Designing a nanobody against Bdellovibrio SlyX

A helical site poses a chemical problem: it offers a long, narrow surface on which charged and greasy side chains sit side by side. A binder must cover the greasy ones without leaving buried charges unpaired. Here the target is SlyX from Bdellovibrio, possibly just one domain of it, and the binder is a nanobody. All structures and binding effects below are computed, not measured.

Target sequence: MDESRLINLEIKISHQDQVIEELHQVVYEQQKAIEKLEVLLNGLTSRLKEALEAEGSEIRGNEKPPHY

Starting nanobody: QVQLQESGGGLVQAGGSLRLSCAASGNSFTILADGWYRQAPGKERELVASIRLKGYTIYADSVKGRFTISRDNAKNTVYLQMNSLKPEDTAVYYCAAEVLDTGAPDPLEWEDEDYWGQGTQVTVSS

The two are predicted to dock like this:
Amino acid sequence: MDESRLINLEIKISHQDQVIEELHQVVYEQQKAIEKLEVLLNGLTSRLKEALEAEGSEIRGNEKPPHY
Amino acid sequence: QVQLQESGGGLVQAGGSLRLSCAASGNSFTILADGWYRQAPGKERELVASIRLKGYTIYADSVKGRFTISRDNAKNTVYLQMNSLKPEDTAVYYCAAEVLDTGAPDPLEWEDEDYWGQGTQVTVSS
Repeated sequence: MDESRLINLEIKISHQDQVIEELHQVVYEQQKAIEKLEVLLNGLTSRLKEALEAEGSEIRGNEKPPHY
Repeated sequence: QVQLQESGGGLVQAGGSLRLSCAASGNSFTILADGWYRQAPGKERELVASIRLKGYTIYADSVKGRFTISRDNAKNTVYLQMNSLKPEDTAVYYCAAEVLDTGAPDPLEWEDEDYWGQGTQVTVSS
């Protein structure tokens, strides 16, 4: 095997390792964004459910006594 | 506000094991990530291990295969199992958390912030 070919392969492998590290960082940042968006979406969904249930209760005349 | 409390530090002989714990307490919060950092005398603080809400973990090269991070979501507690301890693991270990404050009525106003514990000393003797 030609020594020049081995050197070229080592250079190519080193470049590919750098690209892999860069992609790993992008994937990690995307995972962080997805986690935060899921928490926010769940929070918004909960607020919407609470608002819709409050309207339904008032529409039905909300005859429950106040408590707790 | 969120408070982080570390425990489990101490003195141990080389080759021994310790388990650190960090309990989070407070109102209206969600933990997005937990981590353990350490700082030896005269050195900068470095990441030891972290775990995200969905379970993705990162370890420093110097601790891979020896330390394991885990969390108990029901207890809001993160753990660091430290095995095969070496004298170079001697440091103050800090718990850190990326926390989303969910107290505001409008979720679009929720903001995240980093919190730190006070630290626990780990000393590994020869």

Numbering runs sequentially along each chain, not by an antibody scheme. Mutations are always in the binder, and each variant is built on and compared with the reference, the best design so far. The first reference is the starting nanobody, which has no reliable modelled pose, so its contacts are unknown.

1. In what direction, if any, would L53→H/P107→D/D112→E, spanning CDR2 and CDR3, move binding? Prediction: Downward. The variant trades nonpolar side chains for polar ones and lengthens an acid, but no dependable pose emerges to explain the decline.

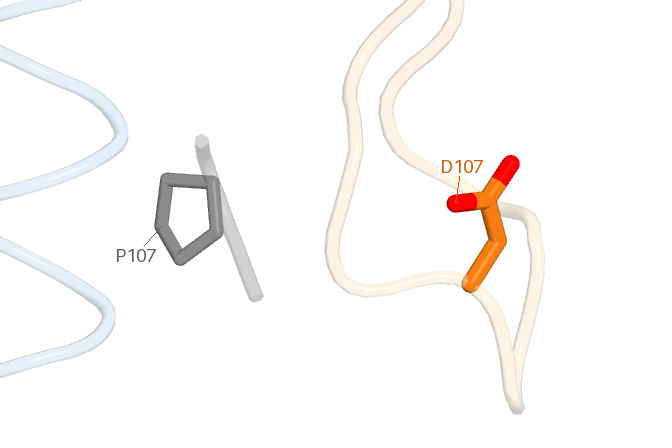
P107→D, with the old binder laid onto the new pose and no target residue near enough to draw; close-ups show old side chains gray, new ones orange and target residues blue. Throughout, dashed lines are the polar contacts of just the one model drawn; a bond that most other predictions lack is treated as absent in the text.

2. Does L53→G/P107→R, in CDR2 and CDR3, compromise recognition of the target? Prediction: Yes, it does. Adding glycine and removing proline could loosen both loops, though the placement is too uncertain to confirm this.

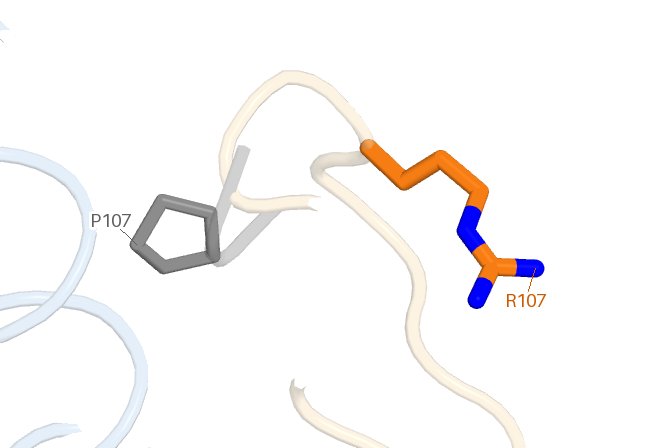
P107→R, with the old binder laid onto the new pose and no target residue in range.

3. Is Y56→L/W110→R, which replaces aromatics in CDR2 and CDR3, predicted to strengthen or weaken binding? Prediction: Weaken it. Losing broad rings may cost packing surface, but no contacts can be assigned.

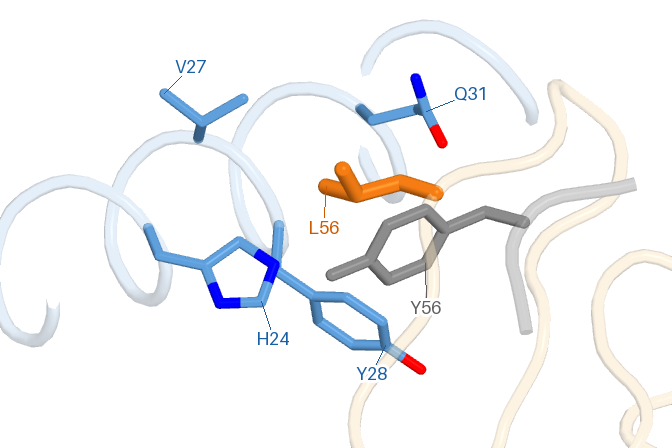
Y56→L with target H24, V27, Y28 and Q31.

4. Which way, if any, would Y56→F in CDR2, together with P107→W/W110→I in CDR3, move binding? Prediction: Downward. Dropping a hydroxyl and rearranging hydrophobic bulk leaves the pose unresolved.

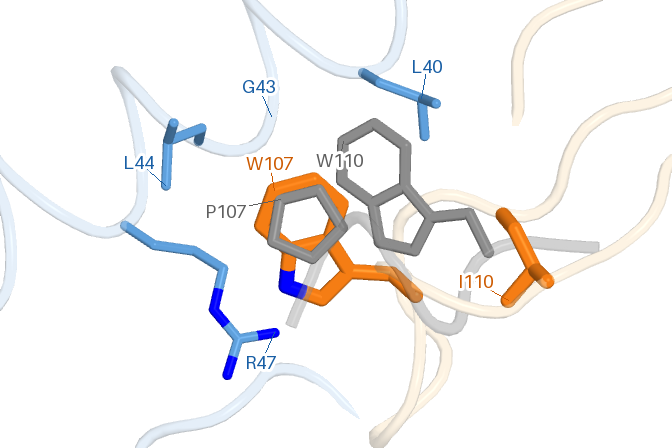
P107→W/W110→I with target L40, G43, L44 and R47, the old binder laid onto the new pose.

5. Does L100→F/A104→P/P105→R, all in CDR3, compromise recognition? Prediction: Yes, recognition suffers. Shifting a proline may reshape the loop, but without a settled pose its effect cannot be separated from the added ring and charge.

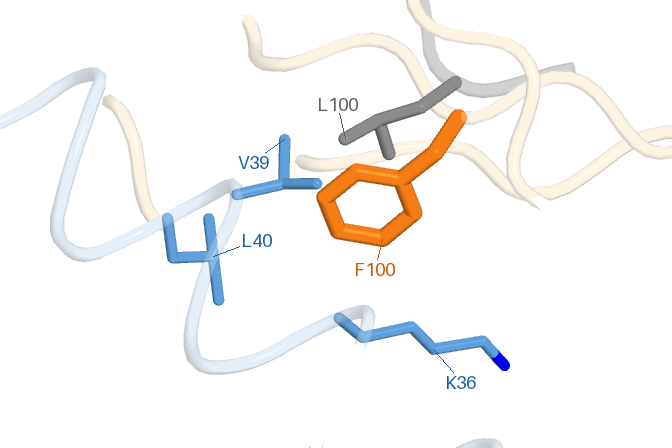
L100→F with target K36, V39 and L40.

6. Is L32→R/K54→G/L108→I, touching all three CDRs, expected to strengthen or weaken binding? Prediction: Weaken it. A positive charge effectively moves from CDR2 to CDR1, and no trustworthy contacts show why that might matter.

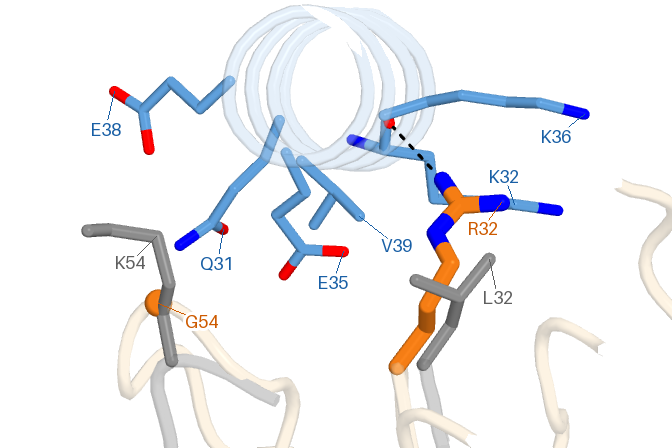
L32→R/K54→G with target Q31, K32, E35, K36, E38 and V39.

7. In what direction, if any, would R52→E/W110→P/D112→L move binding? Prediction: Downward. The variant reverses a CDR2 charge and strips a ring and an acid from CDR3. Its placement remains unclear, as does the cause.

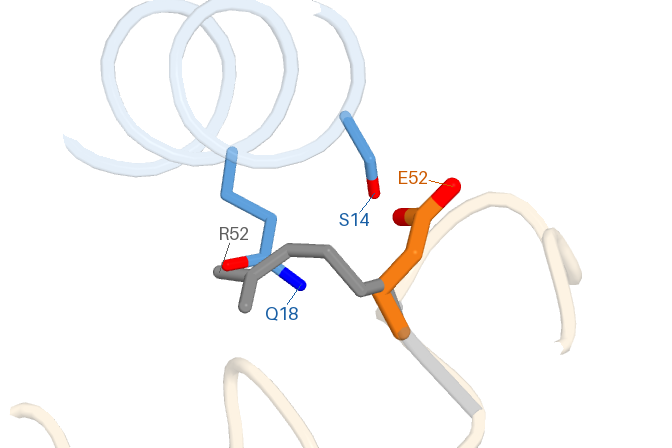
R52→E with target S14 and Q18, the old binder laid onto the new pose.

8. Does R52→M/D112→E, in CDR2 and CDR3, compromise recognition? Prediction: No, recognition is about the same, and the reference stays. Removing this arginine's charge while lengthening the acid does not settle the pose.

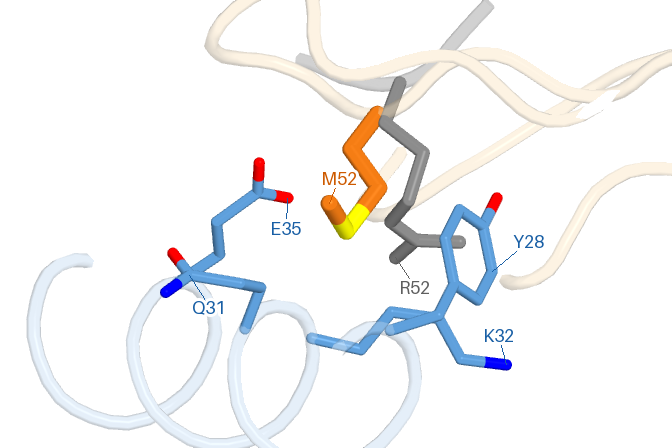
R52→M with target Y28, Q31, K32 and E35.

9. Is K54→I/I58→V in CDR2, joined by P107→Y in CDR3, predicted to strengthen or weaken binding? Prediction: Weaken it. Exchanging a charge for hydrophobic surface and adding a ring yields no interface firm enough to interpret.

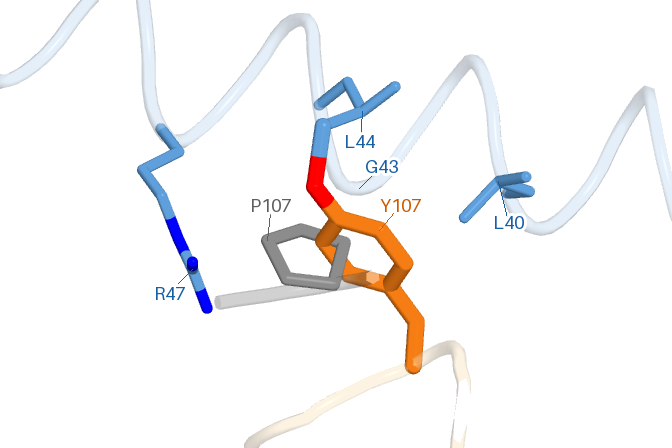
P107→Y with target L40, G43, L44 and R47.

10. Which way, if any, would T30→G/Y56→N/P107→D, one mutation per CDR, move binding? Prediction: Downward. Each sheds nonpolar surface, a possible cost that the uncertain pose cannot verify.

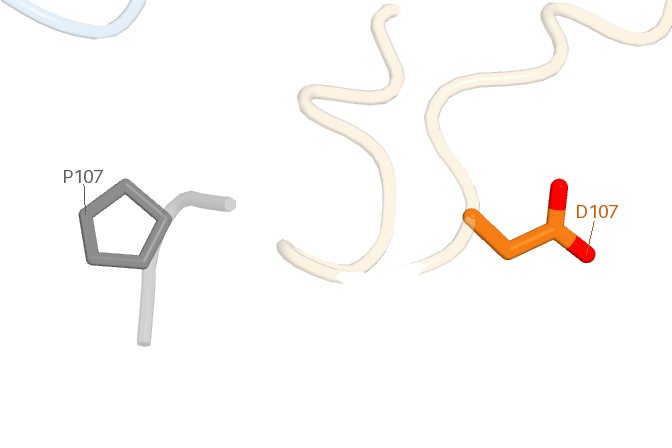
P107→D, with the old binder laid onto the new pose and no target residue close enough to show.

11. Does K54→P/L100→M, in CDR2 and CDR3, compromise recognition? Prediction: Yes. Proline removes a charge and constrains the backbone, while methionine is a milder swap, but no reliable contacts distinguish their effects.

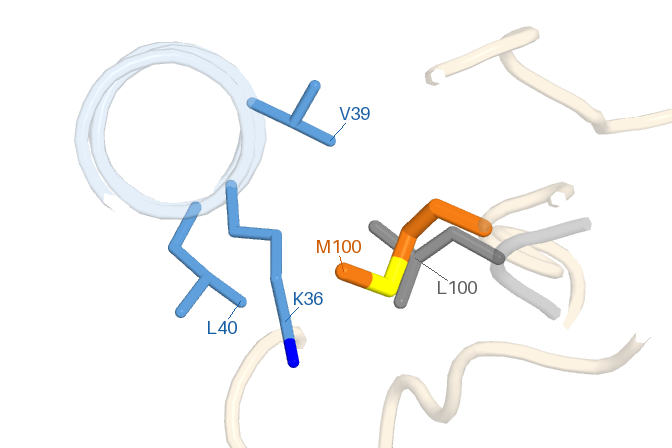
L100→M with target K36, V39 and L40.

12. Is Y56→D/L100→A/P107→T, in CDR2 and CDR3, expected to strengthen or weaken binding? Prediction: Weaken it. Smaller or more polar side chains may offer less to pack with, though the pose is again undetermined.

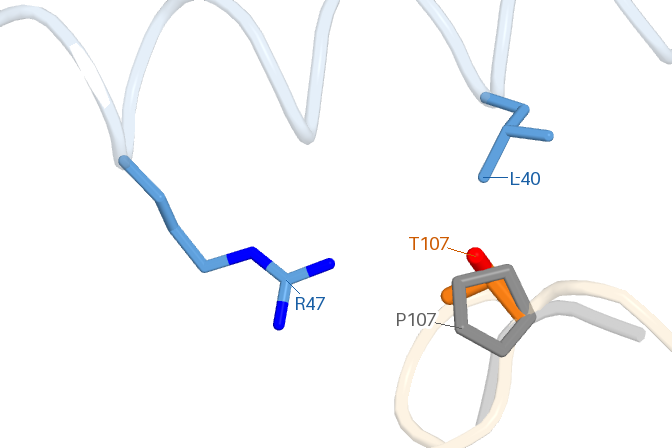
P107→T with target L40 and R47, the old binder laid onto the new pose.

13. In what direction, if any, would R52→T/Y56→K in CDR2, together with P105→E in CDR3, move binding? Prediction: Sharply upward, and this variant becomes the reference. A defined pose appears. Binder T52 packs against target Y28 and K32 and hydrogen-bonds to E35, binder K56 lies against target Y28 and Q31, and binder E105 grazes target R47. Compact threonine may fit where arginine, glutamate and methionine do not, and lysine offers a flexible stalk for packing. The mutations arrive together, so none earns sole credit.

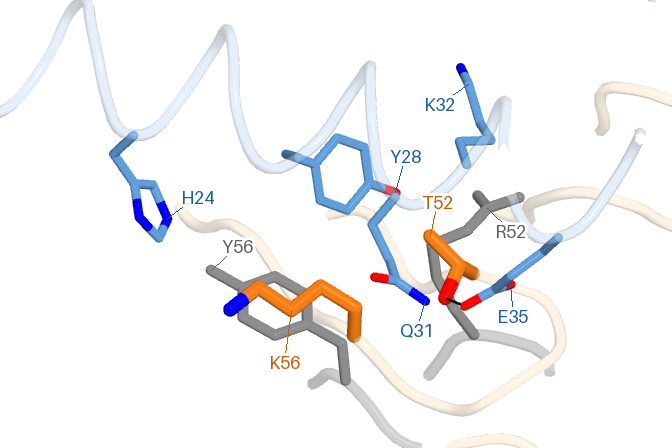
R52→T/Y56→K with target H24, Y28, Q31, K32 and E35.

14. In the reference, the backbone of CDR2's L53 hydrogen-bonds to target E35, T57 brushes target H24 and Y28, and CDR3's L100 rests on target V39. Does L53→V/T57→S/L100→F compromise recognition? Prediction: No, recognition improves, and the variant becomes the reference. Binder V53 packs against target E35, S57 has no lasting contact, and F100 covers target K36, V39 and L40. In CDR1, T30 gains packing with target E35 and V39, and L32 with target K32. Broader packing plausibly outweighs the hydrogen bonds to target E35 lost at binder positions 52, 53 and 54, and T52's lost contact with target K32.

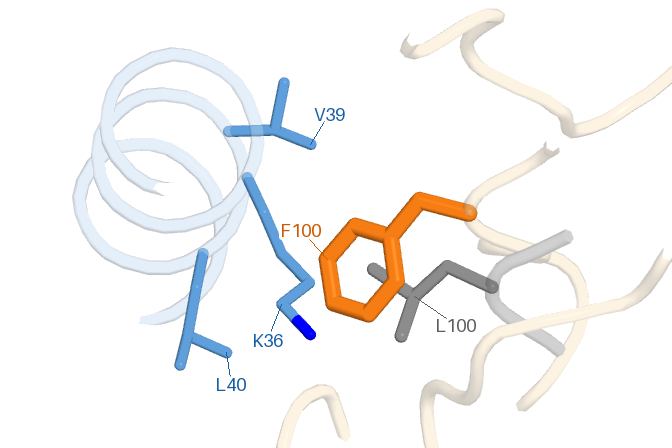
L100→F with target K36, V39 and L40.

15. Binder L32 packs against target K32, E35 and K36, and binder F100 against K36, V39 and L40. Binder K56 lies along target H24, V27, Y28 and Q31, hydrogen-bonding to H24 and, through its backbone, to Q31. Is L32→V/K56→R/F100→M predicted to strengthen or weaken binding? Prediction: Weaken it. V32 keeps the same partners, but R56 loses target H24 and the packing with Q31, and M100 loses target L40. Binder E98 gains a salt bridge to target K36, while T30, A33 and E98 each lose some packing. Arginine's broad tip may fit less well than lysine's, although it is not tested alone.

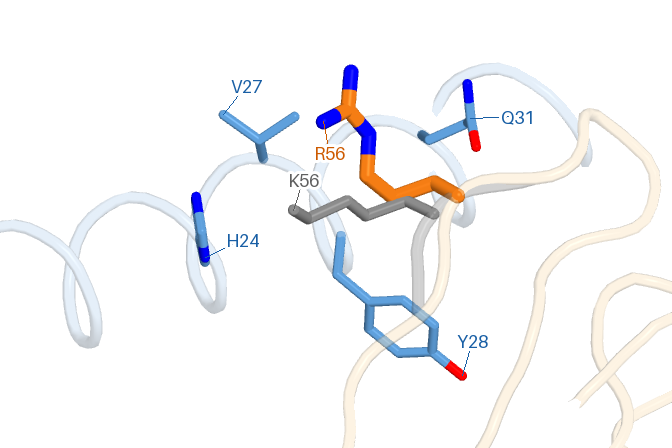
K56→R with target H24, V27, Y28 and Q31.

16. In CDR3, F100 covers target K36, V39 and L40, and D112 forms a salt bridge with target K36. Which way, if any, would F100→L/D112→T move binding? Prediction: Upward, making this variant the reference. L100 keeps target K36 and V39 but not L40, and T112 hydrogen-bonds to K36. Binder I58 gains packing with target H24, while binder T30 loses target E35. These contacts do not readily explain the gain. Exposed salt bridges can be worth little, and the phenylalanine is evidently dispensable here.

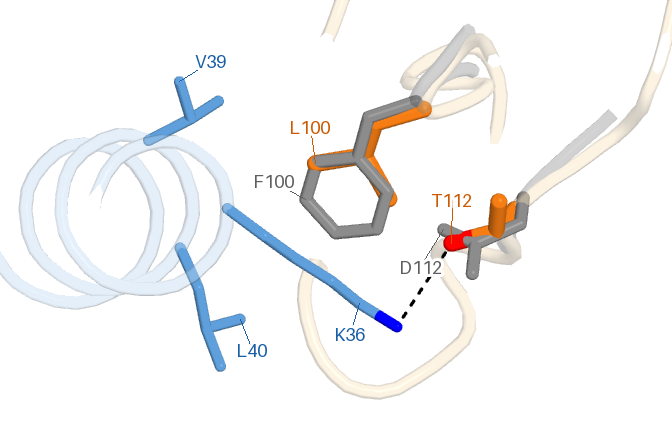
F100→L/D112→T with target K36, V39 and L40.

17. CDR1's A33 packs against target Y28 and K32, CDR2's K56 retains its contacts from target H24 to Q31, and CDR3's E98 both packs and forms a salt bridge with target K32. Does A33→S/K56→Y/E98→D compromise recognition? Prediction: Yes, it does. S33 adds a hydrogen bond to target Y28, and Y56 keeps lysine's contacts except the backbone bond to target Q31. The shorter D98 retains the salt bridge but not the packing. Binder K54 also stops packing against target Q31, I34 and E35, suggesting that CDR2 sits less snugly.

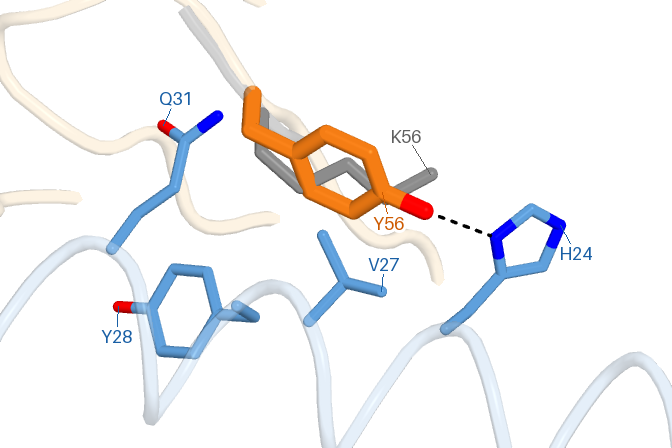
K56→Y with target H24, V27, Y28 and Q31.

18. CDR1's I31 only skims target E35. In CDR2, S50 packs against and hydrogen-bonds to target Y28, while K54 lies on target Q31, I34 and E35 and forms salt bridges with E35 and E38. Is I31→K/S50→Y/K54→Y expected to strengthen or weaken binding? Prediction: Weaken it greatly, so the reference stands. The pose is no longer dependable. Tyrosine at 54 cannot make those salt bridges, and tyrosine at 50 may crowd target Y28, but their shares of the damage are unknown.

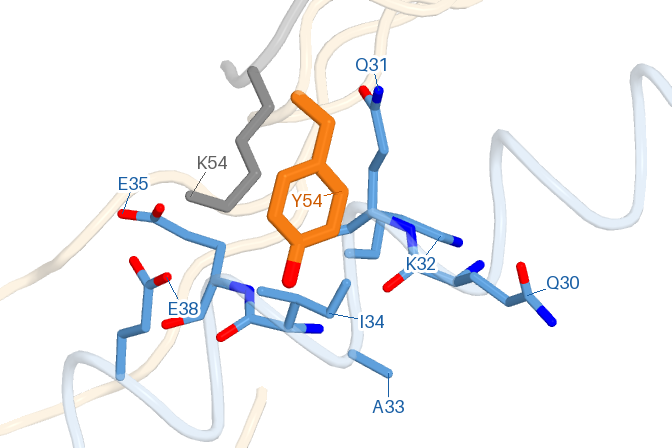
K54→Y with target residues including Q31, I34, E35 and E38, the variant laid onto the earlier design's pose.

The best design is variant 16, which carries R52→T/L53→V/Y56→K/T57→S/P105→E/D112→T. Its predicted binding is far better than that of the start, and its modelled interface is moderately certain.

Final nanobody: QVQLQESGGGLVQAGGSLRLSCAASGNSFTILADGWYRQAPGKERELVASITVKGKSIYADSVKGRFTISRDNAKNTVYLQMNSLKPEDTAVYYCAAEVLDTGAEDPLEWETEDYWGQGTQVTVSS

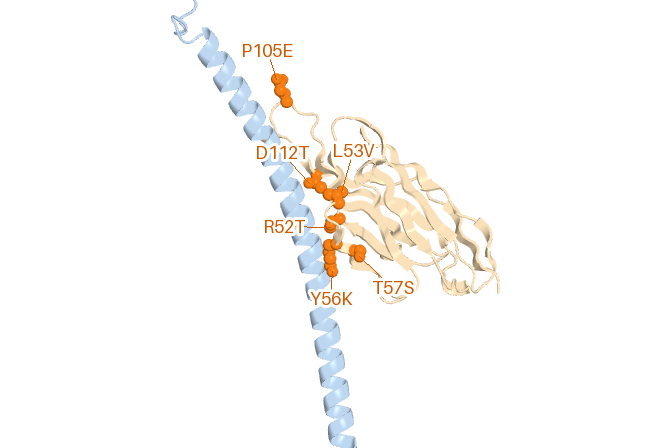
The whole final complex, with the target pale blue, the binder pale orange and side chains that differ from the start as orange spheres.

The predictions favor a binder that follows the helical surface from target E21 to R47. Around target Y28 and Q31, they favor small side chains at binder A33, S50 and T52, flanked by I58 and a lysine at 56 that reaches target H24. Farther along, they favor nonpolar packing: binder L32 against target K32, E35 and K36, L100 against K36 and V39, and P107, L108 and W110 over the patch formed by target V39, L40, G43 and L44.

Charges are matched locally: binder K54 with target E35 and E38, binder E98 with target K32, binder E105 with target R47, and framework K64 with target E21, although framework D61 puts a like charge near that same glutamate. For target K36, neutral T112 suffices.

The predictions argue against bulk at binder positions 50 and 52, replacing the lysines at 54 and 56, and disturbing P107 or W110. These cautions are inferences from combined mutations, many in designs without a reliable pose, and whether any of the nanobodies really binds is unknown.